# Fitting a nanobody to a small DUF2795 protein

How can a nanobody's loops satisfy a surface that mixes oily and charged groups? Nonpolar side chains favor burial, while charges and exposed backbone need water or hydrogen-bond partners. That is the problem posed by our target, a DUF2795 domain-containing protein from Microbacterium, whose sequence here may represent a single domain.

Target sequence: MLLSPTLDRFLASMEYPALRDDLLREAAREGLCTEDRALLESLPEQSYSAAWHIRYRLGRAALAEAFESRKPVAA

Starting nanobody: QVQLVESGGGSVQAGGSLRLSCAASGVLSGVIRLGWFRQAPGKQREFVAAIITVFDSTYYADSVKGRFTITRDNAKNTMYLQMDSLKPEDTAVYYCNARKASAPYKFPDYWGQGTQVTVSS

Computed backbone of the complex, before any changes:
Amino acid sequence: MLLSPTLDRFLASMEYPALRDDLLREAAREGLCTEDRALLESLPEQSYSAAWHIRYRLGRAALAEAFESRKPVAA
Amino acid sequence: QVQLVESGGGSVQAGGSLRLSCAASGVLSGVIRLGWFRQAPGKQREFVAAIITVFDSTYYADSVKGRFTITRDNAKNTMYLQMDSLKPEDTAVYYCNARKASAPYKFPDYWGQGTQVTVSS
Repeated sequence: MLLSPTLDRFLASMEYPALRDDLLREAAREGLCTEDRALLESLPEQSYSAAWHIRYRLGRAALAEAFESRKPVAA
Repeated sequence: QVQLVESGGGSVQAGGSLRLSCAASGVLSGVIRLGWFRQAPGKQREFVAAIITVFDSTYYADSVKGRFTITRDNAKNTMYLQMDSLKPEDTAVYYCNARKASAPYKFPDYWGQGTQVTVSS
């Protein structure tokens, strides 16, 4: 799953609208793990109107990465 | 860390079917793609099928479209490859693969150990 249960609950519980910096500040205060906070850091610097808006942006980014070429590491 | 374990490989006659499984464990948050690749002797590893986990959309190499079906069971963290109408050209070691989102780190892809599929004519 792209979003951890902790991150998913965090997004549902935030007050909106929220700036990216607001999300990052609250994520640190609530002790979200490094990987969850990194996903939030990847968001464009803008205001987000609702949890669905953030989920959509993260989903679009994940789709783009899924098709990127990455060379396999030789055994 | 993600660990992947394949199973279900074996030998079958042309026209037959096999179902491969890939059990995933470890830290699975951030996984954006689950997939299958294969490598025949003397050939480079090639893409077979993938699920994009965000949208549950599926993608297939042209050589397997209509014959192979990739699915997953989220409750069991297991991905499947149903292989029908098998051909000798499908003979290869099949590897399951997981890709994580690259923020903030560009993680390497994760690979299973591989499972042998042999299709005799």

Every structure and outcome below comes from computer prediction, and nothing is measured at the bench. Residues are numbered sequentially along each chain, without an antibody numbering scheme. Substitutions are always in the binder, mostly written by loop (CDR1, CDR2 or CDR3). Each mutant is built on the running best and compared with it. At first that is the starting nanobody, which the model cannot place reliably on the target.

## 1. A101F/S102L

What happens when two small CDR3 residues become large and hydrophobic?

Result: The mutant is disfavored by the calculation. Phenylalanine and leucine offer more surface to bury, but neither parent nor mutant docks convincingly, so there are no dependable contacts to explain the difference.

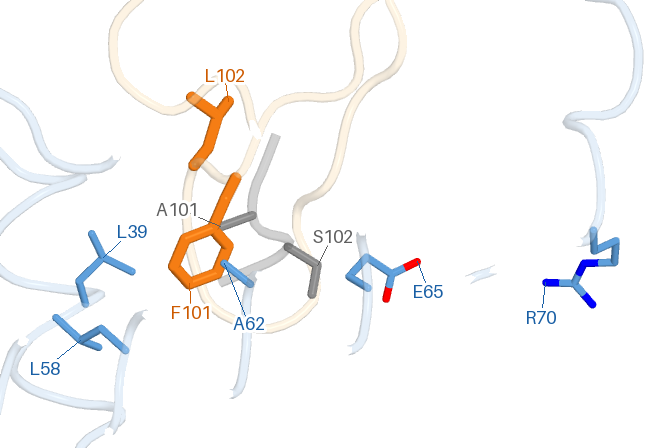
A101F/S102L is shown with target L39, L58, A62, E65 and R70, with old side chains in gray, new ones in orange and target residues in blue. The close-ups each come from a single predicted structure, whose polar contacts are dashed; a bond that most other predictions lack is treated as absent in the text.

## 2. G30P/R99A/K106R

What follows from stiffening CDR1 with proline while removing one CDR3 positive charge and reshaping another?

Result: These substitutions are predicted to destabilize the complex. Proline restricts the backbone and alanine lacks arginine's hydrogen-bond donors, but with the placement still uncertain, neither effect can be tied to the outcome.

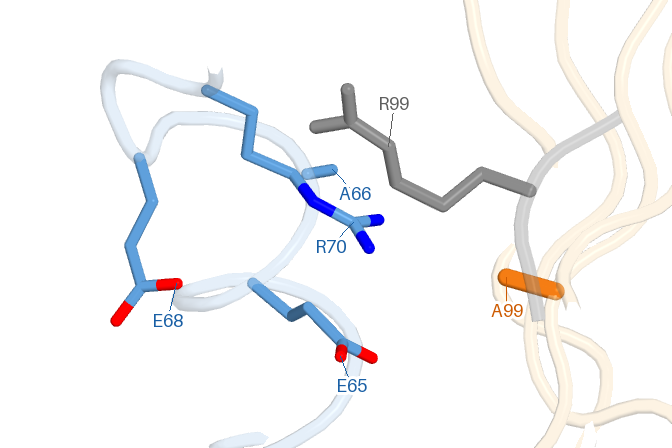
R99A is shown with target E65, A66, E68 and R70.

## 3. L28F/R33Y/D109E

How do two aromatic rings in CDR1 and a longer acid in CDR3 fare?

Result: The set is expected to reduce affinity. It gives up a positive charge and adds bulk, yet yields no trustworthy binding geometry from which to assign a cause.

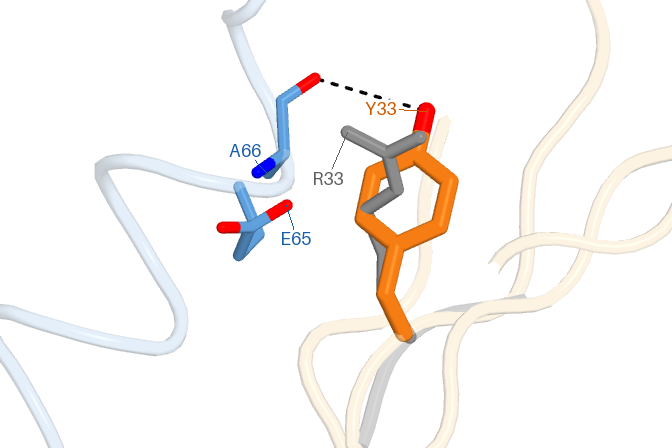
R33Y is shown with target E65 and A66, with the old binder laid onto the new pose.

## 4. L28I/I32R/A101V

What if CDR1 takes on an isoleucine and an arginine, and CDR3 a valine?

Result: The calculation disfavors this combination. The sharpest chemical change is from hydrophobic to charged at binder position 32, but the docking remains unresolved and the three effects cannot be separated.

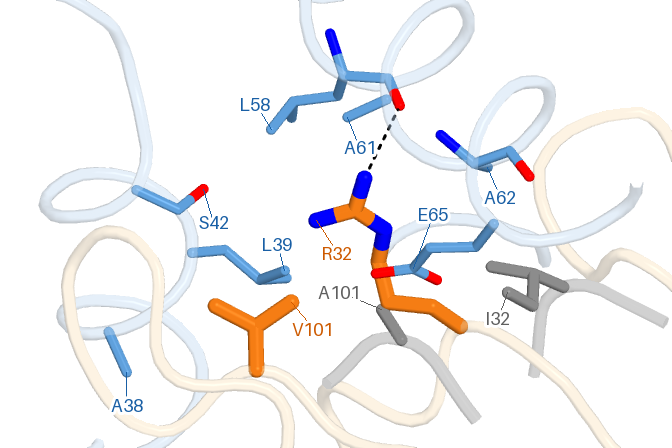
I32R/A101V is shown with target A38, L39, S42, L58, A61, A62 and E65.

## 5. R33I/I52A

What comes of replacing a CDR1 charge with a hydrophobe and shortening a CDR2 side chain?

Result: A less stable complex is predicted. Again the model settles on no clear arrangement, leaving the loss unexplained.

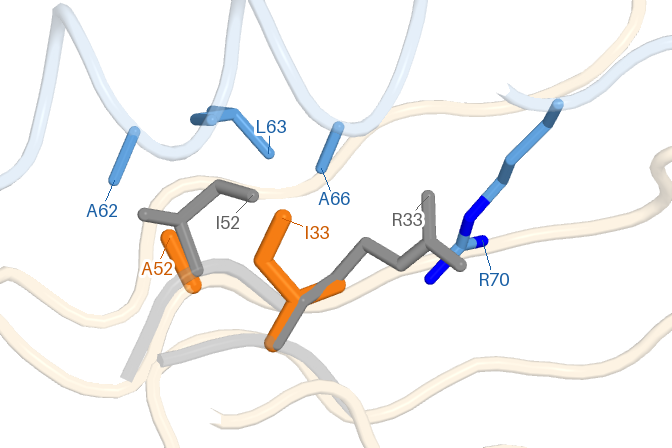
R33I/I52A is shown with target A62, L63, A66 and R70, with the old binder laid onto the new pose.

## 6. P108I

What does exchanging a CDR3 proline for isoleucine do?

Result: Affinity is expected to fall. Isoleucine frees the backbone from proline's ring, but no credible interface emerges. The starting nanobody remains the running best.

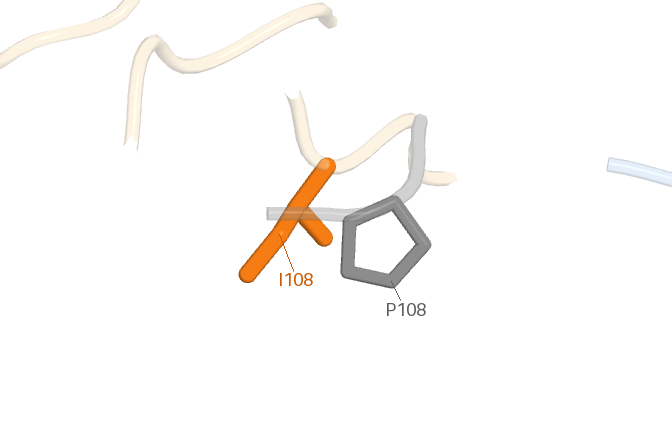
P108I is shown with the old binder laid onto the new pose and no target residue near enough to draw.

## 7. A101F/S102L/P108I

What happens when the substitutions of mutants 1 and 6 are combined?

Result: Together they are predicted to stabilize the complex greatly, and all three are carried forward. A defined pose appears. Binder F101 lies against target L2, L39, A61, A62 and E65, a largely nonpolar patch suited to an aromatic ring. Binder L102 only grazes target L39, while I108 meets target A75.

Each part loses ground alone, so the gain depends on the combination. One interpretation is that removing proline lets CDR3 adopt a shape that seats the ring.

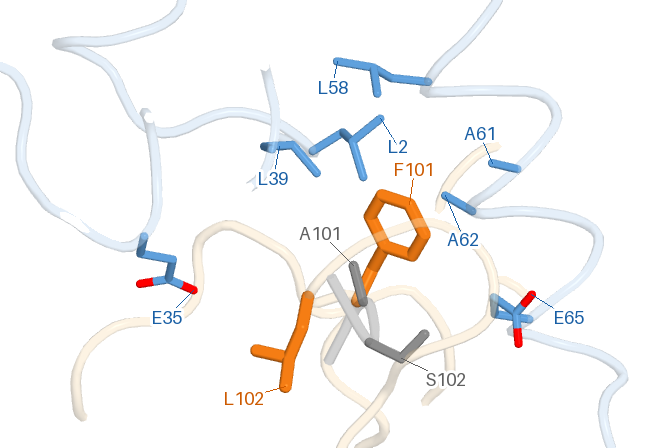
A101F/S102L is shown with target L2, E35, L39, L58, A61, A62 and E65.

## 8. S29I/F55E

How does the design respond to a more hydrophobic CDR1 and an acid in place of a CDR2 ring?

Result: The pair is strongly favored by the calculation and joins the running best. Binder S29 rests on target M1, whereas I29 reaches both M1 and S4. Binder E55 keeps the contact that F55 makes with target L63, so that contact needs no ring. A backbone hydrogen bond between binder G30 and target L2 is lost.

Fuller packing on the target's N-terminus may contribute, but neither substitution is tested alone.

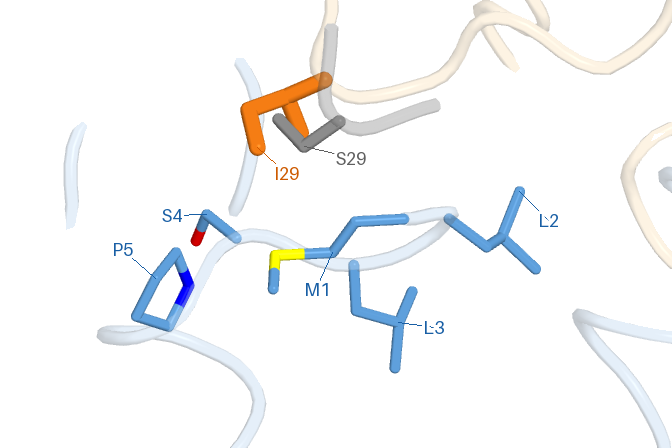
S29I is shown with target M1, L2, L3, S4 and P5.

## 9. G30N/I52L

What if a CDR1 glycine gains an amide side chain and a CDR2 isoleucine shifts its branch point?

Result: This mutant is expected to reduce affinity sharply. In the running best, binder G30 forms a backbone hydrogen bond with target M1, while N30 bonds to L2 instead. Binder I52 touches target A66 and F67, but L52 keeps only F67.

Binder I32 and T53 gain contacts with target M1, and V54 with target G59. Meanwhile, binder F101 loses target L2, P104 loses A61 and F107 loses E65. The new contacts apparently fail to compensate for looser CDR3 packing.

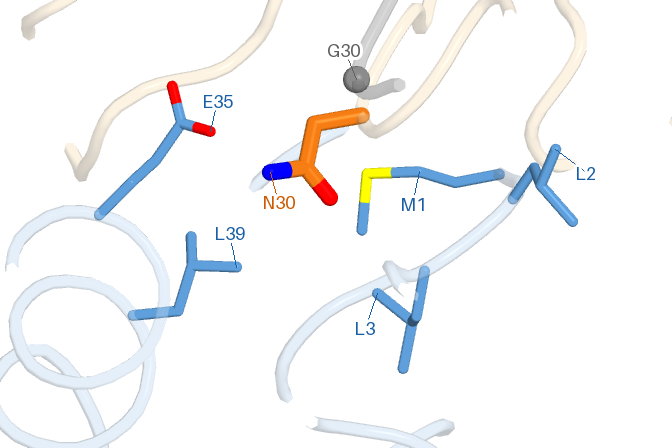
G30N is shown with target M1, L2, L3, E35 and L39.

## 10. L28N

What is the effect of swapping a CDR1 leucine for polar asparagine?

Result: The complex is predicted to be much less stable. Binder L28 merely brushes target M1, yet the mutant no longer docks reliably. So slight a contact does not explain the loss, and the leucine may instead help to shape its own loop.

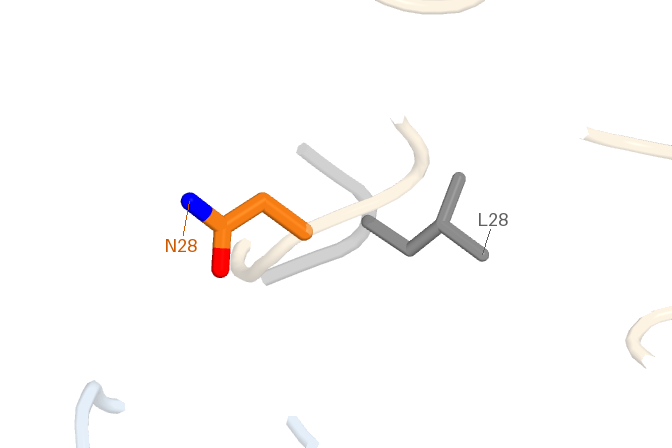
L28N is shown laid onto the earlier design's pose, with no target residue near enough to draw.

## 11. A103V

What do two extra methyl groups do at this CDR3 position?

Result: The substitution is expected to enhance affinity and enters the running best. Binder A103 makes only glancing contact with target L39, S42 and E65, whereas V103 sits firmly against A38, L39 and S42. Its compact nonpolar branch probably fills space along this helix that alanine leaves open. Because it is the only substitution, the gain can be assigned to it.

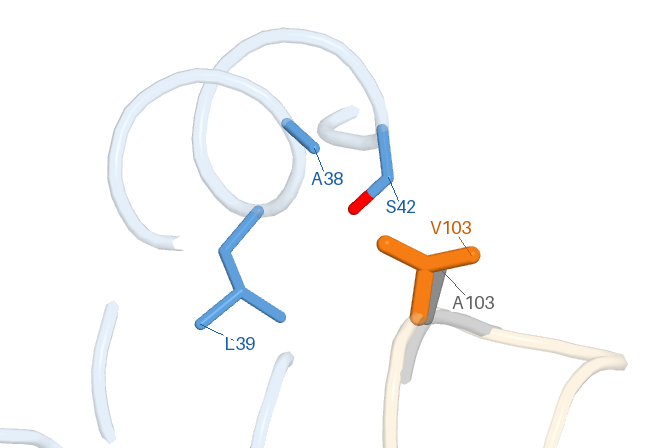
A103V is shown with target A38, L39 and S42.

## 12. I29V/D109N/Y110F

How do three conservative changes, one in CDR1 and two in CDR3, add up?

Result: The calculation disfavors them. Binder I29, now against target L3 and S4, gives way to a valine that touches those and M1. Binder N109 meets target P72 just as D109 does, and F110 loses the faint contact of Y110 with target A75. These small differences do not clearly account for the decline.

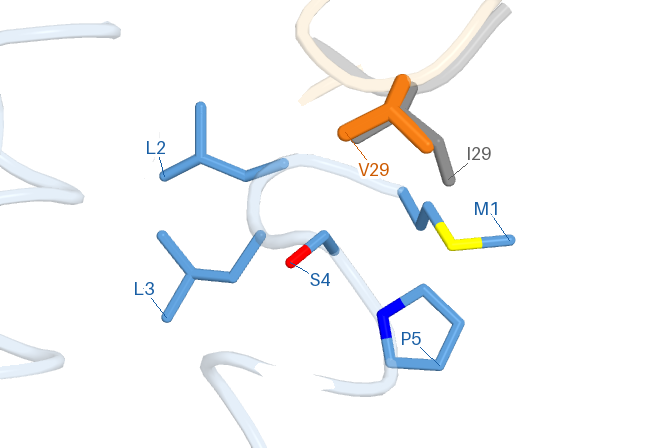
I29V is shown with target M1, L2, L3, S4 and P5.

## 13. F101I/V103F/K106H

What happens if CDR3's ring moves two positions along and a lysine becomes histidine?

Result: A large drop in affinity is expected. The pose becomes uncertain, so the model no longer supports the contacts of binder F101 with its nonpolar patch, V103 with its helix, or K106 with target V73. Isoleucine may underfill the first site, or phenylalanine may crowd the second, but this mutant cannot distinguish the causes.

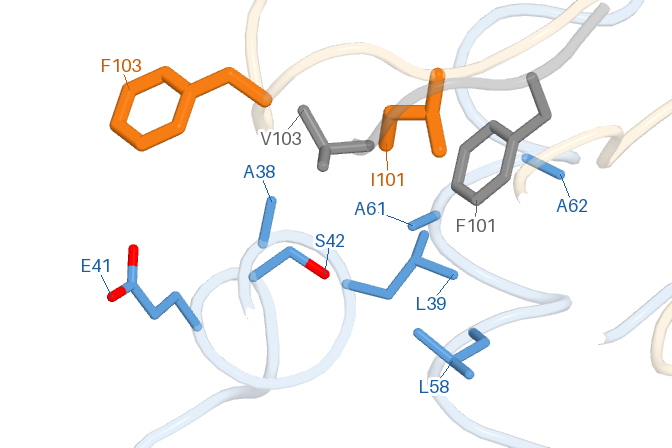
F101I/V103F is shown with target A38, L39, E41, S42, L58, A61 and A62.

## 14. G30K

How does a long, positively charged side chain fare in place of the CDR1 glycine?

Result: It is predicted to destabilize the complex severely. The pose shifts, and the backbone hydrogen bond from binder G30 to target M1 is replaced by K30 leaning on target W52. Binder I29 loses target S4, F101 loses L2 and F107 loses E68.

Taken with mutant 9, this suggests that glycine's small size or backbone freedom lets CDR1 lie close to the target's N-terminus.

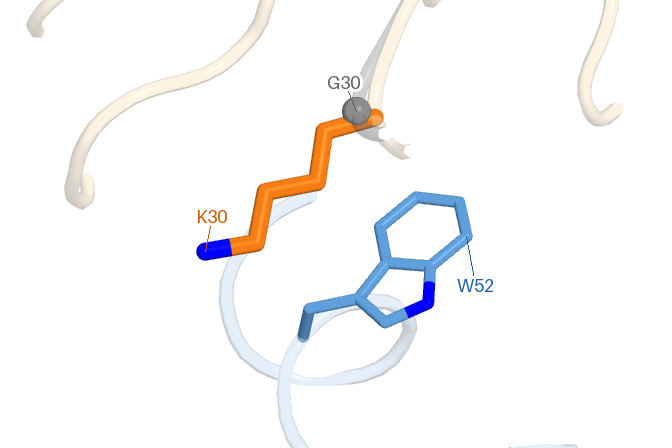
G30K is shown with target W52, with the old binder laid onto the new pose.

## 15. I29F/F107L

What if CDR1 gains an aromatic ring while CDR3 gives one up?

Result: The exchange is heavily disfavored by the calculation. Binder F107 spans target E65, E68, R70, K71 and P72 and forms a backbone hydrogen bond with V73, but L107 retains only E65. Binder R33 also loses its packing on target A66, Y105 its bond to R70 and I108 its contact with V73.

There are gains: binder F29 adds target M1 and P5 to L3 and S4, G30 bonds to target L2, and W111 meets target P72. Even so, the pattern suggests that the ring at 107 holds the target's C-terminal tail in a way leucine cannot.

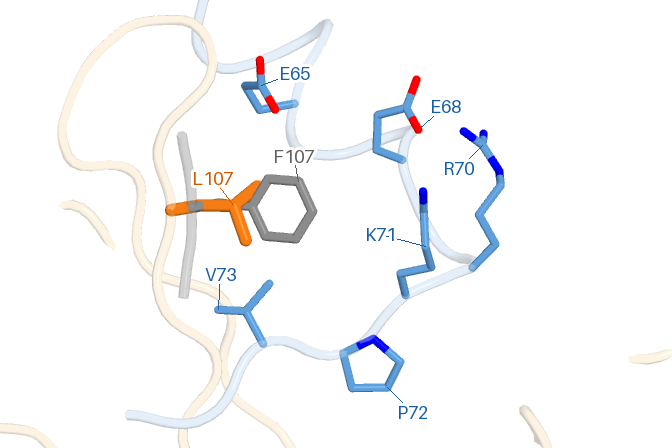
F107L is shown with target E65, E68, R70, K71, P72 and V73.

## 16. V103P/Y105H/F107I

What follows from placing proline, histidine and isoleucine at alternating CDR3 positions?

Result: Much weaker binding is predicted, and no reliable pose remains. The substitutions alter binder V103 on its helix, Y105, whose backbone bonds to target E65 and R70, and F107 along the tail. The outcome is consistent with a need for the ring at 107, although proline could also distort the loop.

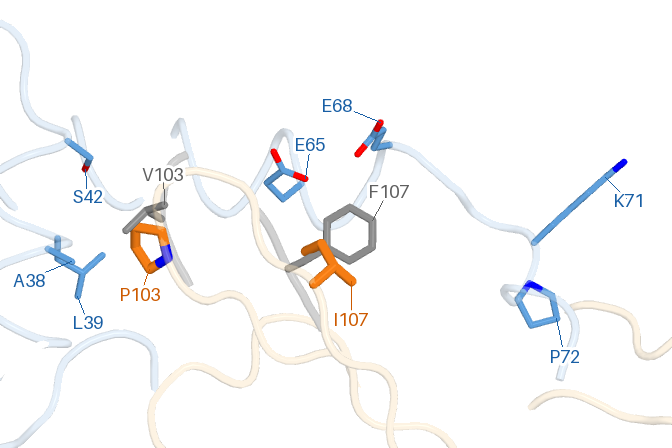
F107I/V103P is shown with target A38, L39, S42, E65, E68, K71 and P72.

## 17. I32F/F101S

What happens with a larger hydrophobe in CDR1 and a small polar residue in CDR3?

Result: The pair is expected to reduce affinity drastically, and the docking becomes unresolved. In the running best, binder I32 lies on target A62, E65 and A66, sharing A62 and E65 with F101. Serine would leave much of the F101 patch uncovered, and F32 might crowd the helix. Either could explain the loss.

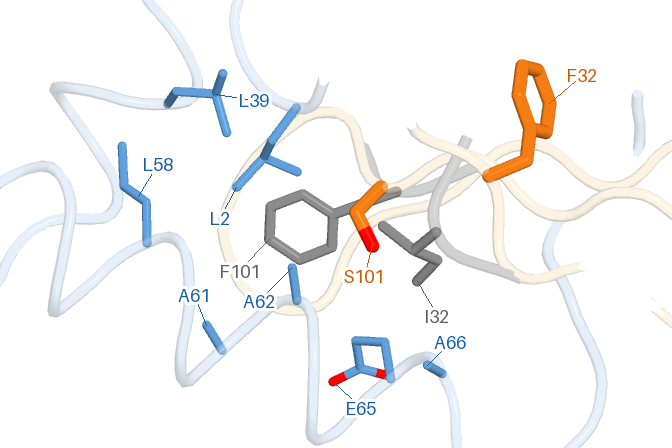
F101S/I32F is shown laid onto the earlier design's pose, with target L2, L39, L58, A61, A62, E65 and A66.

## What this target asks of a binder

The overall best is mutant 11, carrying S29I/F55E/A101F/S102L/A103V/P108I. The calculation strongly favors it over the start and models its interface with confidence.

Final nanobody: QVQLVESGGGSVQAGGSLRLSCAASGVLIGVIRLGWFRQAPGKQREFVAAIITVEDSTYYADSVKGRFTITRDNAKNTMYLQMDSLKPEDTAVYYCNARKFLVPYKFIDYWGQGTQVTVSS

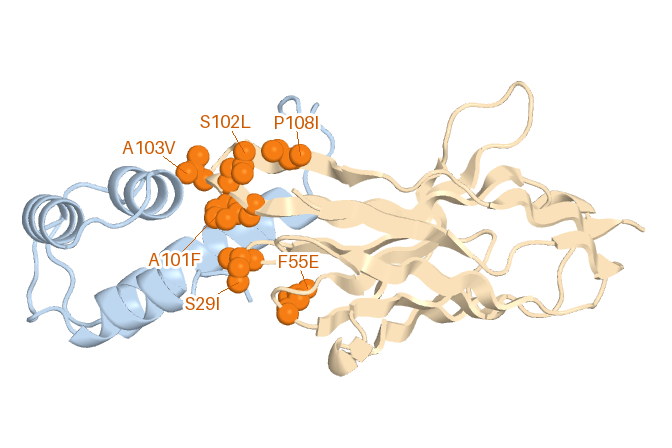
The whole final complex is shown with the target in pale blue, the binder in pale orange and the side chains that differ from the start as orange spheres.

The predictions favor an interface led by hydrophobic CDR3 residues. Binder position 101 suits a phenylalanine on the patch around target L2, L39, A61 and A62, and position 103 a compact valine beside target A38, L39 and S42. Along the target's tail, they favor phenylalanine at binder 107 and isoleucine at 108, the latter only in company with F101/L102. The evidence for both rings comes from mutants with several substitutions.

Around this core, the modelled CDR1 holds the target's N-terminus through I29 and G30, and the helix through I32. In CDR2, I52 and Y59 cover target F67, while V54 and E55 meet target L63. Polar groups add hydrogen bonds, with binder R33 reaching the backbone of target A66, and R99 that of E65 and E68.

The predictions argue against adding a side chain at binder position 30, putting asparagine in place of L28, or replacing the rings at 101 and 107 with smaller groups. They also caution against judging a substitution in isolation, since changes disfavored separately can be strongly favored together.